# Designing a minibinder for a DUF1642 protein

The target was a DUF1642 domain-containing protein from Lactobacillaceae.

Target sequence: MFKKYYKTSAIKAEQFDGSKRMIDKYGICRYAQYGYTGPEHWEIRTNNGWVGVYAGDWIATDDNGKCWPITDDVFKQRYAELPMIPKYVAEFIKGEKEGKHPLVGAIVAAEYEKSGYWIAYHSNQFARAWLDGYQVGTDRGELN

Starting binder sequence: SEEERKKDALQLKEAIKKLEKELAETPKSDKKKRRRLMRLIPIMKNALNEILKQSDPEFIEWFAEQ

A model of the two together, with the target as the first chain:
């Protein structure tokens, strides 16, 4: 019998853009080995030593602040982006969870809220946001 | 947690059952109530489906027995 496991926690990840800001933020260092004549590249410190990182890679961070790079292809294979929801929906979810309301109760309560229309048209995204977490999209708040 | 997911799944199943019964018992002349039920049921079914999509076969077998 197959067993299928839910991922138990989200990760924080930021796509490396090669900027000074991100180099400084993550303690990224230029590769500098005597005798190296290859292309210039950068390294990030991980639990397994220094590892190369290139623009387009993702930098994942754990709860202890430790970082590791993930190539864009691998990242997109392994991780679904958390759903993008309007701020007023996020505030609704936050309030319902702070009140320790179950998902079924939140769905009923949403009928009397500004969020009700959005939830009716984005019910799968709402359920994912409730179960897995979410991201807040300011550009979508009025249109959704 | 898996315990919260089990609770959510059972509560959704029970709510869907109650709402579908209520819809079946609601006269066609009560358009407002029927419209509410016809909108609410799919939202709950979609939420339950999201839970089940992320569940292992043991969870699904357990749920089917409830």

Every structure and binding outcome here was predicted by computer, and none was measured in an experiment.

## Along the second helix

We began with p.Arg39Lys, in the binder's second helix, where arginine only grazed the target's Glu111 and Ala120. Predicted affinity stayed about the same, and the starting design remained the reference. Lysine still brushed Ala120 and kept the positive charge, so probably little had changed at this marginal contact.

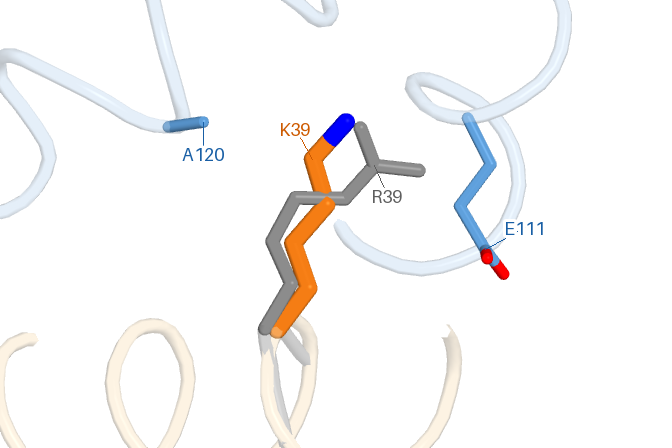
The p.Arg39Lys site beside target Glu111 and Ala120, with the old side chain gray, the new one orange and target residues blue. Dashes in these pictures mark polar contacts in a single prediction; the discussion ignores those that don't recur across predictions.

Two turns along came p.Ala47Asp, replacing an alanine that lightly touched the target's Leu103, Ile107 and Ala127. By the model, this variant was far less likely to bind. No reliable pose emerged. Those neighbors are all nonpolar, and a carboxylate pushed among them would presumably lose its water with nothing to compensate.

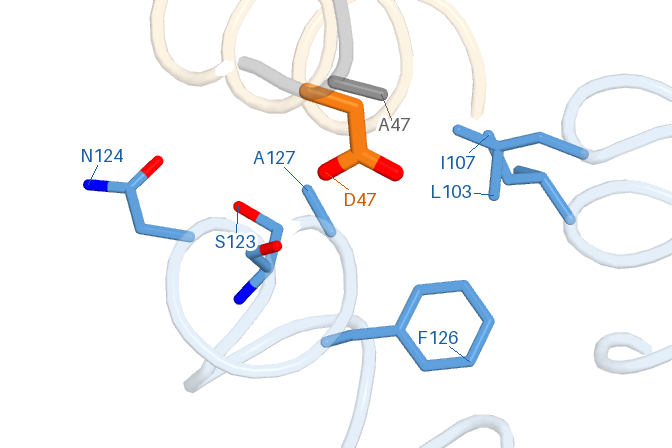
Position 47 in p.Ala47Asp, with target residues including Leu103, Ile107 and Ala127.

In p.Glu50Pro, we changed a glutamate that hydrogen-bonded to the target's Asn124 and lay against Ala127 and Arg128. The modelled interaction got much weaker. Proline still met Asn124 and Arg128, but the pose shifted, and the binder's Gln11 and Asn46 lost their packing against target Pro102 and Asn124, respectively. Proline lacks the backbone NH that a helix relies on, so distortion was a likely cause.

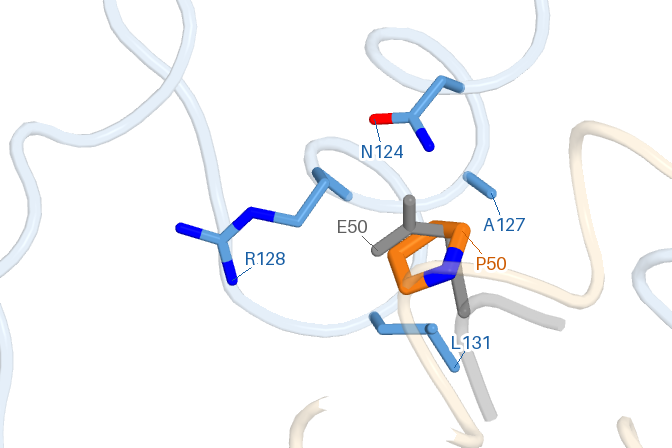
The p.Glu50Pro mutation among target Asn124, Ala127, Arg128 and Leu131.

## The first helix

What about p.Gln11Phe? The binder's Gln11 rested on the target's Pro102 and Val104. The mutation was computed to be roughly neutral. Phenylalanine met the same residues, and apparently the ring offered them no advantage over glutamine.

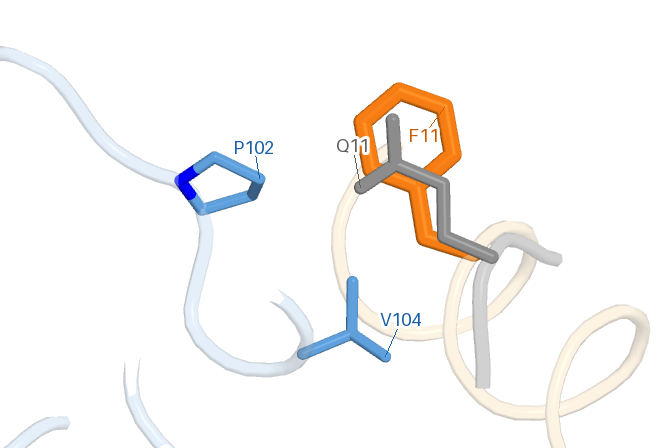
A close-up of p.Gln11Phe with target Pro102 and Val104.

Near the binder's N-terminus, p.Arg5Asp reversed the charge of a residue in faint contact with target Leu131. This variant was predicted to bind more tightly, and it became the reference. Aspartate touched Leu131 just as faintly, so the contacts did not explain the gain. One possibility was helix stability, since a negative charge generally suits the start of a helix.

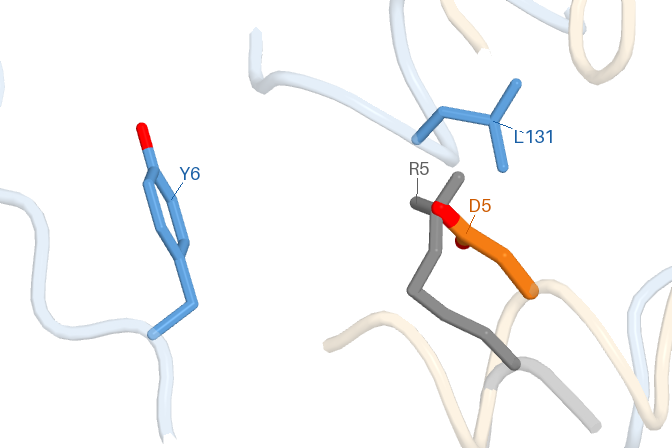
The p.Arg5Asp site, shown with target Tyr6 and Leu131.

## The middle of the interface

Back on the second helix, p.Ile43Asp replaced an isoleucine nestled against the target's Ile107, Ala120 and Ser123. This was expected to reduce affinity sharply, and we kept the reference. The model could not place the variant with confidence. Most likely a short, charged side chain could not stand in for isoleucine on this largely hydrophobic surface.

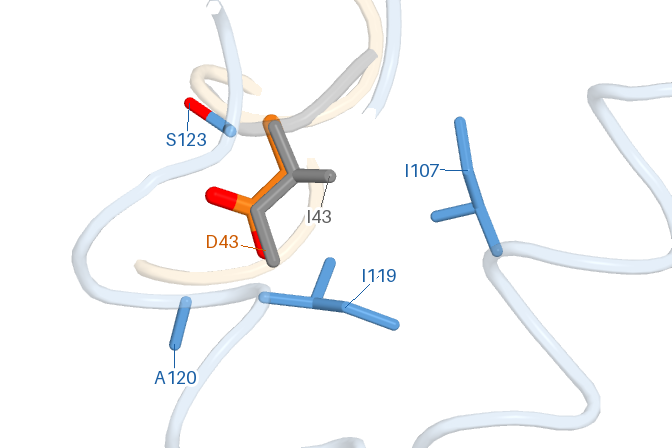
The p.Ile43Asp variant laid onto the earlier design's pose, with target Ile107, Ile119, Ala120 and Ser123.

With p.Glu50Met, we returned to the glutamate that hydrogen-bonded to target Asn124 and packed along Asn124, Ala127 and Arg128. Predicted binding hardly moved. Methionine gave up the hydrogen bond, kept the packing and also reached the target's Leu131. Either that was an even trade or the bond mattered little.

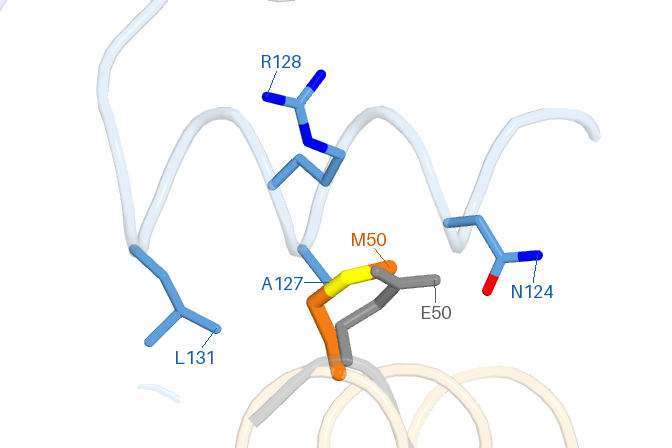
Position 50 in p.Glu50Met, beside target Asn124, Ala127, Arg128 and Leu131.

Then p.Glu50Pro came up again, removing that same glutamate from those same partners, now in the reference carrying Asp5. The mutation was computed to be strongly unfavorable. This time no dependable pose was found. Because methionine had managed without the hydrogen bond, proline's effect on the helix looked like the better explanation.

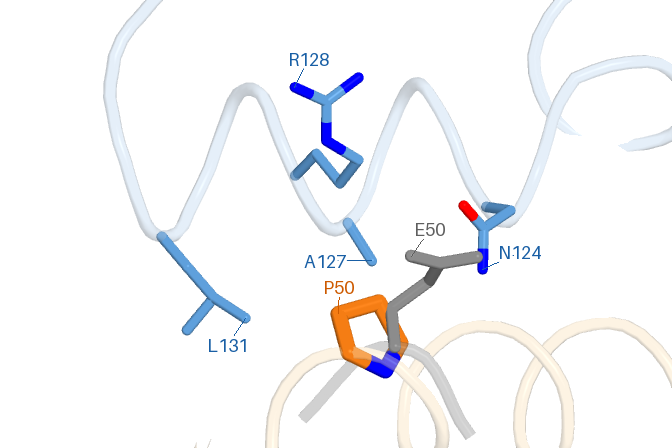
The p.Glu50Pro site with target Asn124, Ala127, Arg128 and Leu131.

## The first helix and the target's 102–108 stretch

The mutation p.Asp8Phe took away a binder aspartate that hydrogen-bonded to the backbone of target Leu103. The variant was predicted to bind more weakly. Phenylalanine did pack against the target's Pro102, Leu103 and Leu131, but its ring could not make that bond. A well-placed polar group seemed to be worth more here than added hydrophobic contact.

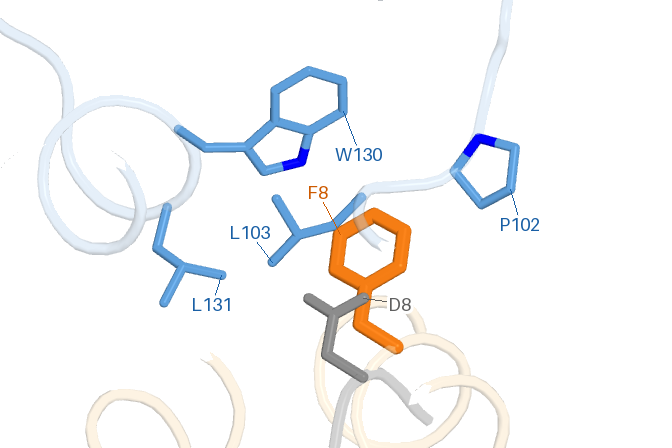
The p.Asp8Phe mutation near target Pro102, Leu103, Trp130 and Leu131.

One turn on, p.Gln11Tyr again replaced the glutamine lying over target Pro102 and Val104. The modelled interaction was about as strong as the reference's. Tyrosine kept those partners, and the binder's Asp8 now packed against target Leu103. With both aromatic residues tolerated, position 11 appeared to be undemanding.

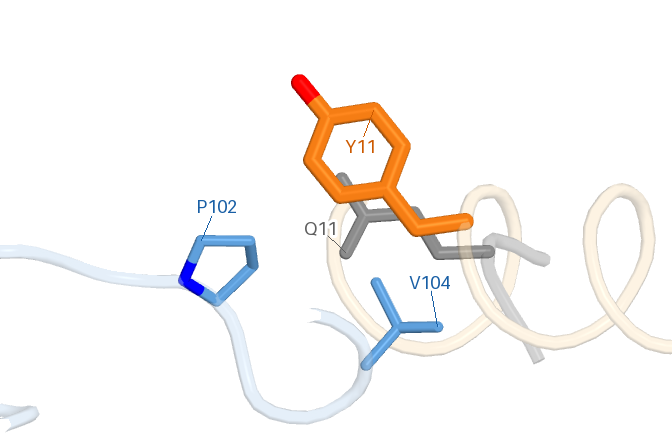
A view of p.Gln11Tyr with target Pro102 and Val104.

Another turn brought us to p.Ala15Tyr, where alanine just reached the target's Val104. No real change in affinity was expected. Tyrosine lay across both Val104 and Val108 of the target, so there was room for a ring, but covering this surface evidently added little.

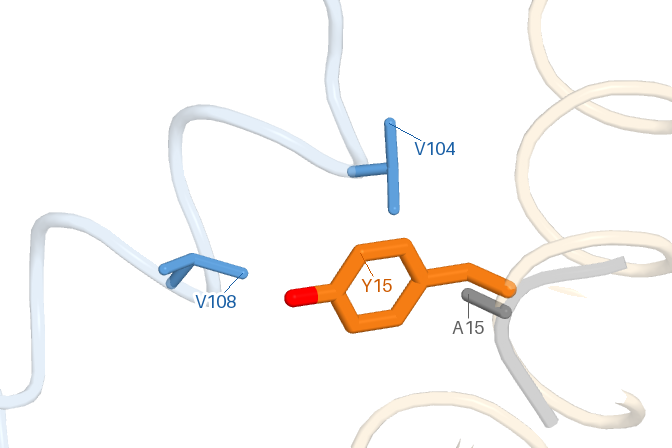
The p.Ala15Tyr site next to target Val104 and Val108.

## The second helix and the start of the third

At the end of the second helix we tried p.Gln54Arg. In the reference, this glutamine only skimmed the target's Arg128, Leu131 and Asp132. The mutation was expected to enhance affinity, and it joined p.Arg5Asp in a new reference. Arginine formed a salt bridge with Asp132, hydrogen-bonded to the backbone of Leu131, and packed against Leu131 and target Tyr6, while its own backbone hydrogen-bonded to Tyr6. It may simply have settled into this polar edge better than glutamine, though no single contact could be credited.

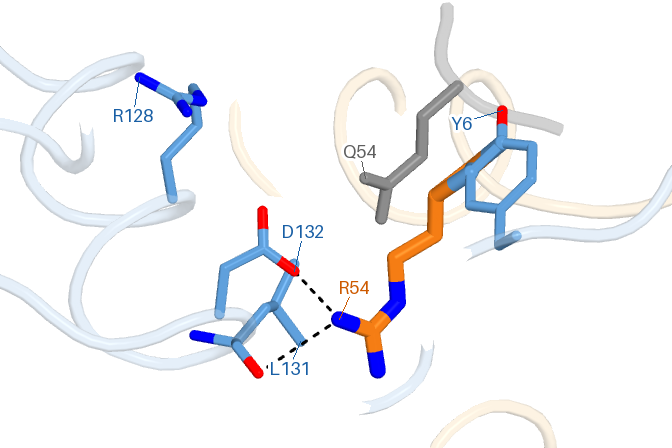
The p.Gln54Arg mutation with target Tyr6, Arg128, Leu131 and Asp132.

Nearer the middle of that helix, p.Met44Ser shortened a side chain that sat on the target's Val104 and Ile107. The model rated this variant less likely to bind. Serine retained only a slight touch on Ile107, and was probably too small and polar to cover the patch that methionine had filled.

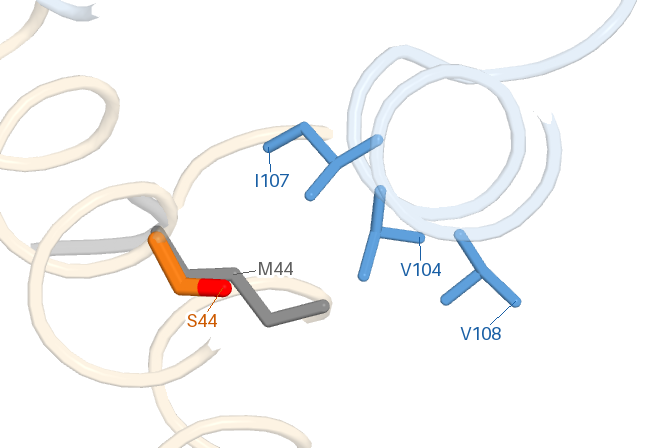
Position 44 in p.Met44Ser, facing target Val104, Ile107 and Val108.

Next, p.Arg36Met exchanged an arginine that leaned on target Glu111 and formed a salt bridge with it. The computed effect was close to neutral. Methionine merely brushed target Tyr112, but its neighbors adjusted. The binder's Arg39 packed against Glu111 and hydrogen-bonded to the backbone of target Gly116, and binder Leu40 met target Ile107, although Arg54 lost its packing on target Tyr6. These shifts may have offset the missing salt bridge.

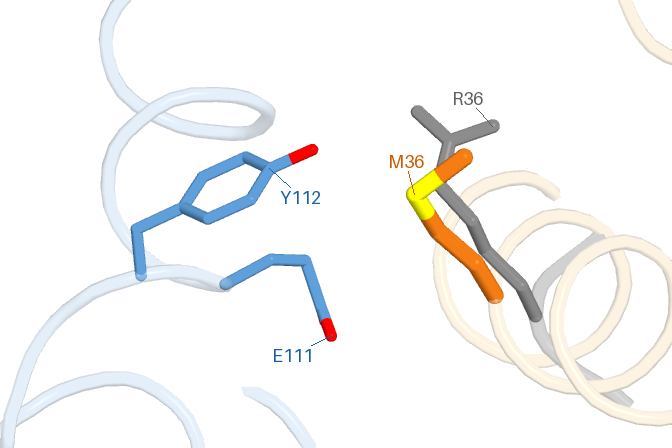
The p.Arg36Met site beside target Glu111 and Tyr112.

In the binder's third helix, p.Glu58Ile removed a glutamate paired with the target's Lys3. The variant was predicted to bind about as well as the reference. Isoleucine made no lasting contact with the target, which suggested that the salt bridge had contributed little, as is common when water competes for both charges.

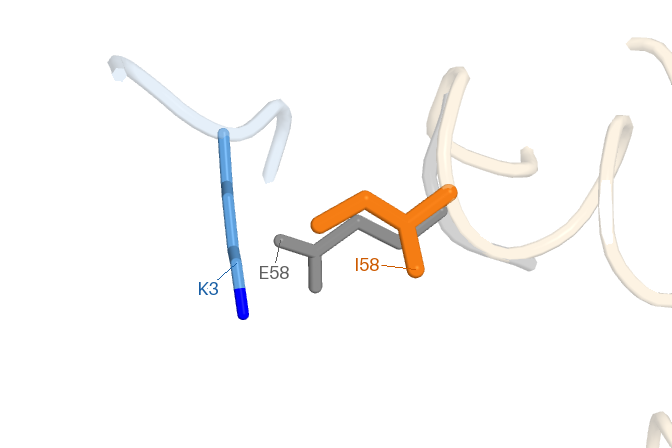
A close-up of p.Glu58Ile with target Lys3.

With p.Arg54Ser, we replaced the arginine that engaged the target's Tyr6, Leu131 and Asp132. Expected affinity was essentially unchanged, so Arg54 stayed. Serine dropped those contacts and hydrogen-bonded to target Arg128, while the binder's Glu50 traded its packing on Arg128 for a salt bridge and a backbone hydrogen bond. Binder Gln11 also packed against target Pro102. Arginine's network was therefore not essential, and this edge seemed to accept more than one polar arrangement.

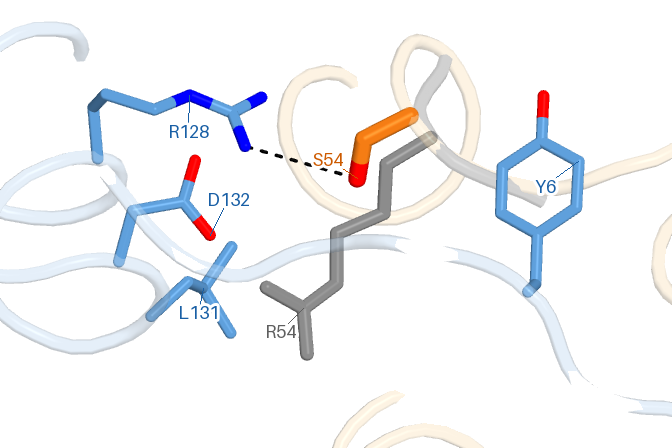
The p.Arg54Ser mutation among target Tyr6, Arg128, Leu131 and Asp132.

The variant p.Leu40Tyr enlarged a binder leucine that rested against target Glu111. The modelled interaction got weaker. Yet tyrosine packed against the target's Val108 and Glu111 and hydrogen-bonded to both, using the backbone of Val108. Those contacts did not account for the decline, though the bulkier ring may have been awkward to accommodate.

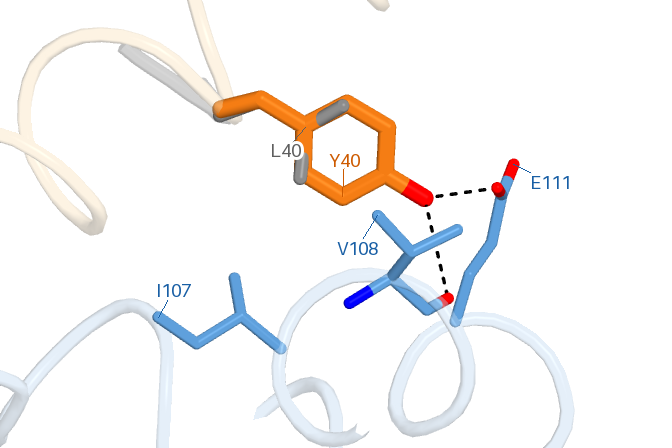
The p.Leu40Tyr site with target Ile107, Val108 and Glu111.

In p.Ala47Lys, we revisited the alanine lying close to the target's Leu103, Ile107 and Ala127. The variant was predicted to bind far more weakly. As with aspartate, the model found no convincing pose. Since both charges fared so poorly, the likely problem was putting something larger and charged into a tight, nonpolar space.

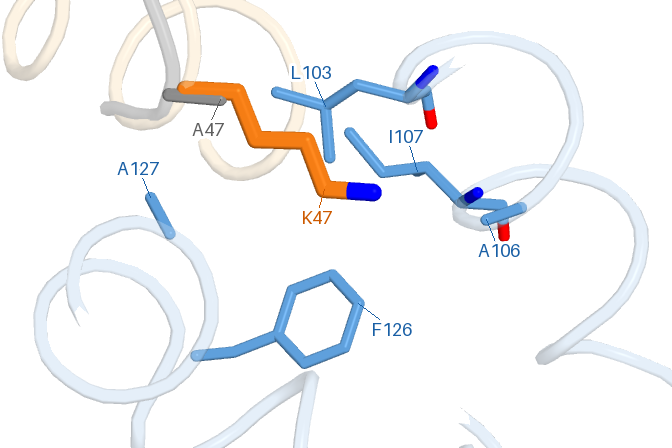
The p.Ala47Lys variant laid onto the earlier design's pose, with target residues including Leu103, Ile107 and Ala127.

## The whole interface

The best design carried p.Arg5Asp/p.Gln54Arg. It was predicted to bind much more tightly than the starting design, and its interface was modelled with confidence.

Final binder sequence: SEEEDKKDALQLKEAIKKLEKELAETPKSDKKKRRRLMRLIPIMKNALNEILKRSDPEFIEWFAEQ

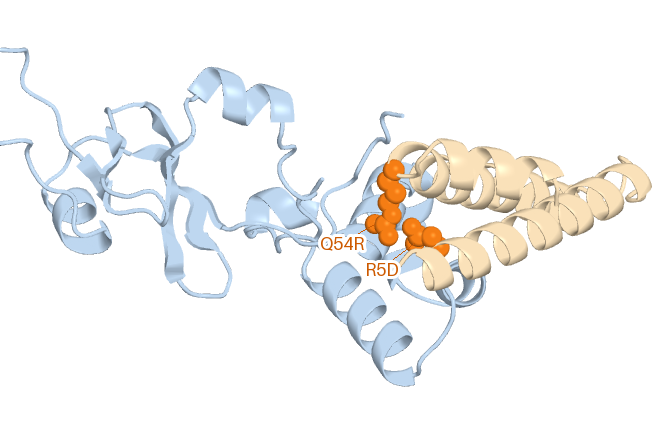
The final complex, with the target pale blue, the binder pale orange and the side chains that differ from the start as orange spheres.

So what did this target want? The predictions favored an unbroken second helix presenting a nonpolar face to the target's Leu103, Val104, Ile107, Ala120 and Ala127. On the binder, that meant hydrophobic side chains such as Ile43 and Met44, with a small alanine at 47. Binder Leu12 and Ile51 also packed against target Val104 and Leu131, respectively, and binder Asn46 hydrogen-bonded to target Ser123, but these positions were never varied.

Around that core, the model preferred aspartate to arginine at binder position 5, aspartate to phenylalanine at 8, and leucine to tyrosine at 40. Position 54 favored arginine over glutamine, with serine doing about as well as arginine. Positions 11, 15, 36, 39 and 58 tolerated the mutations tried, and 50 accepted methionine.

Above all, the predictions argued against aspartate at 43, either charge at 47 and proline at 50, and more moderately against shrinking 44 to serine. Extra contacts alone were no guide, since none of the aromatic mutations improved predicted binding.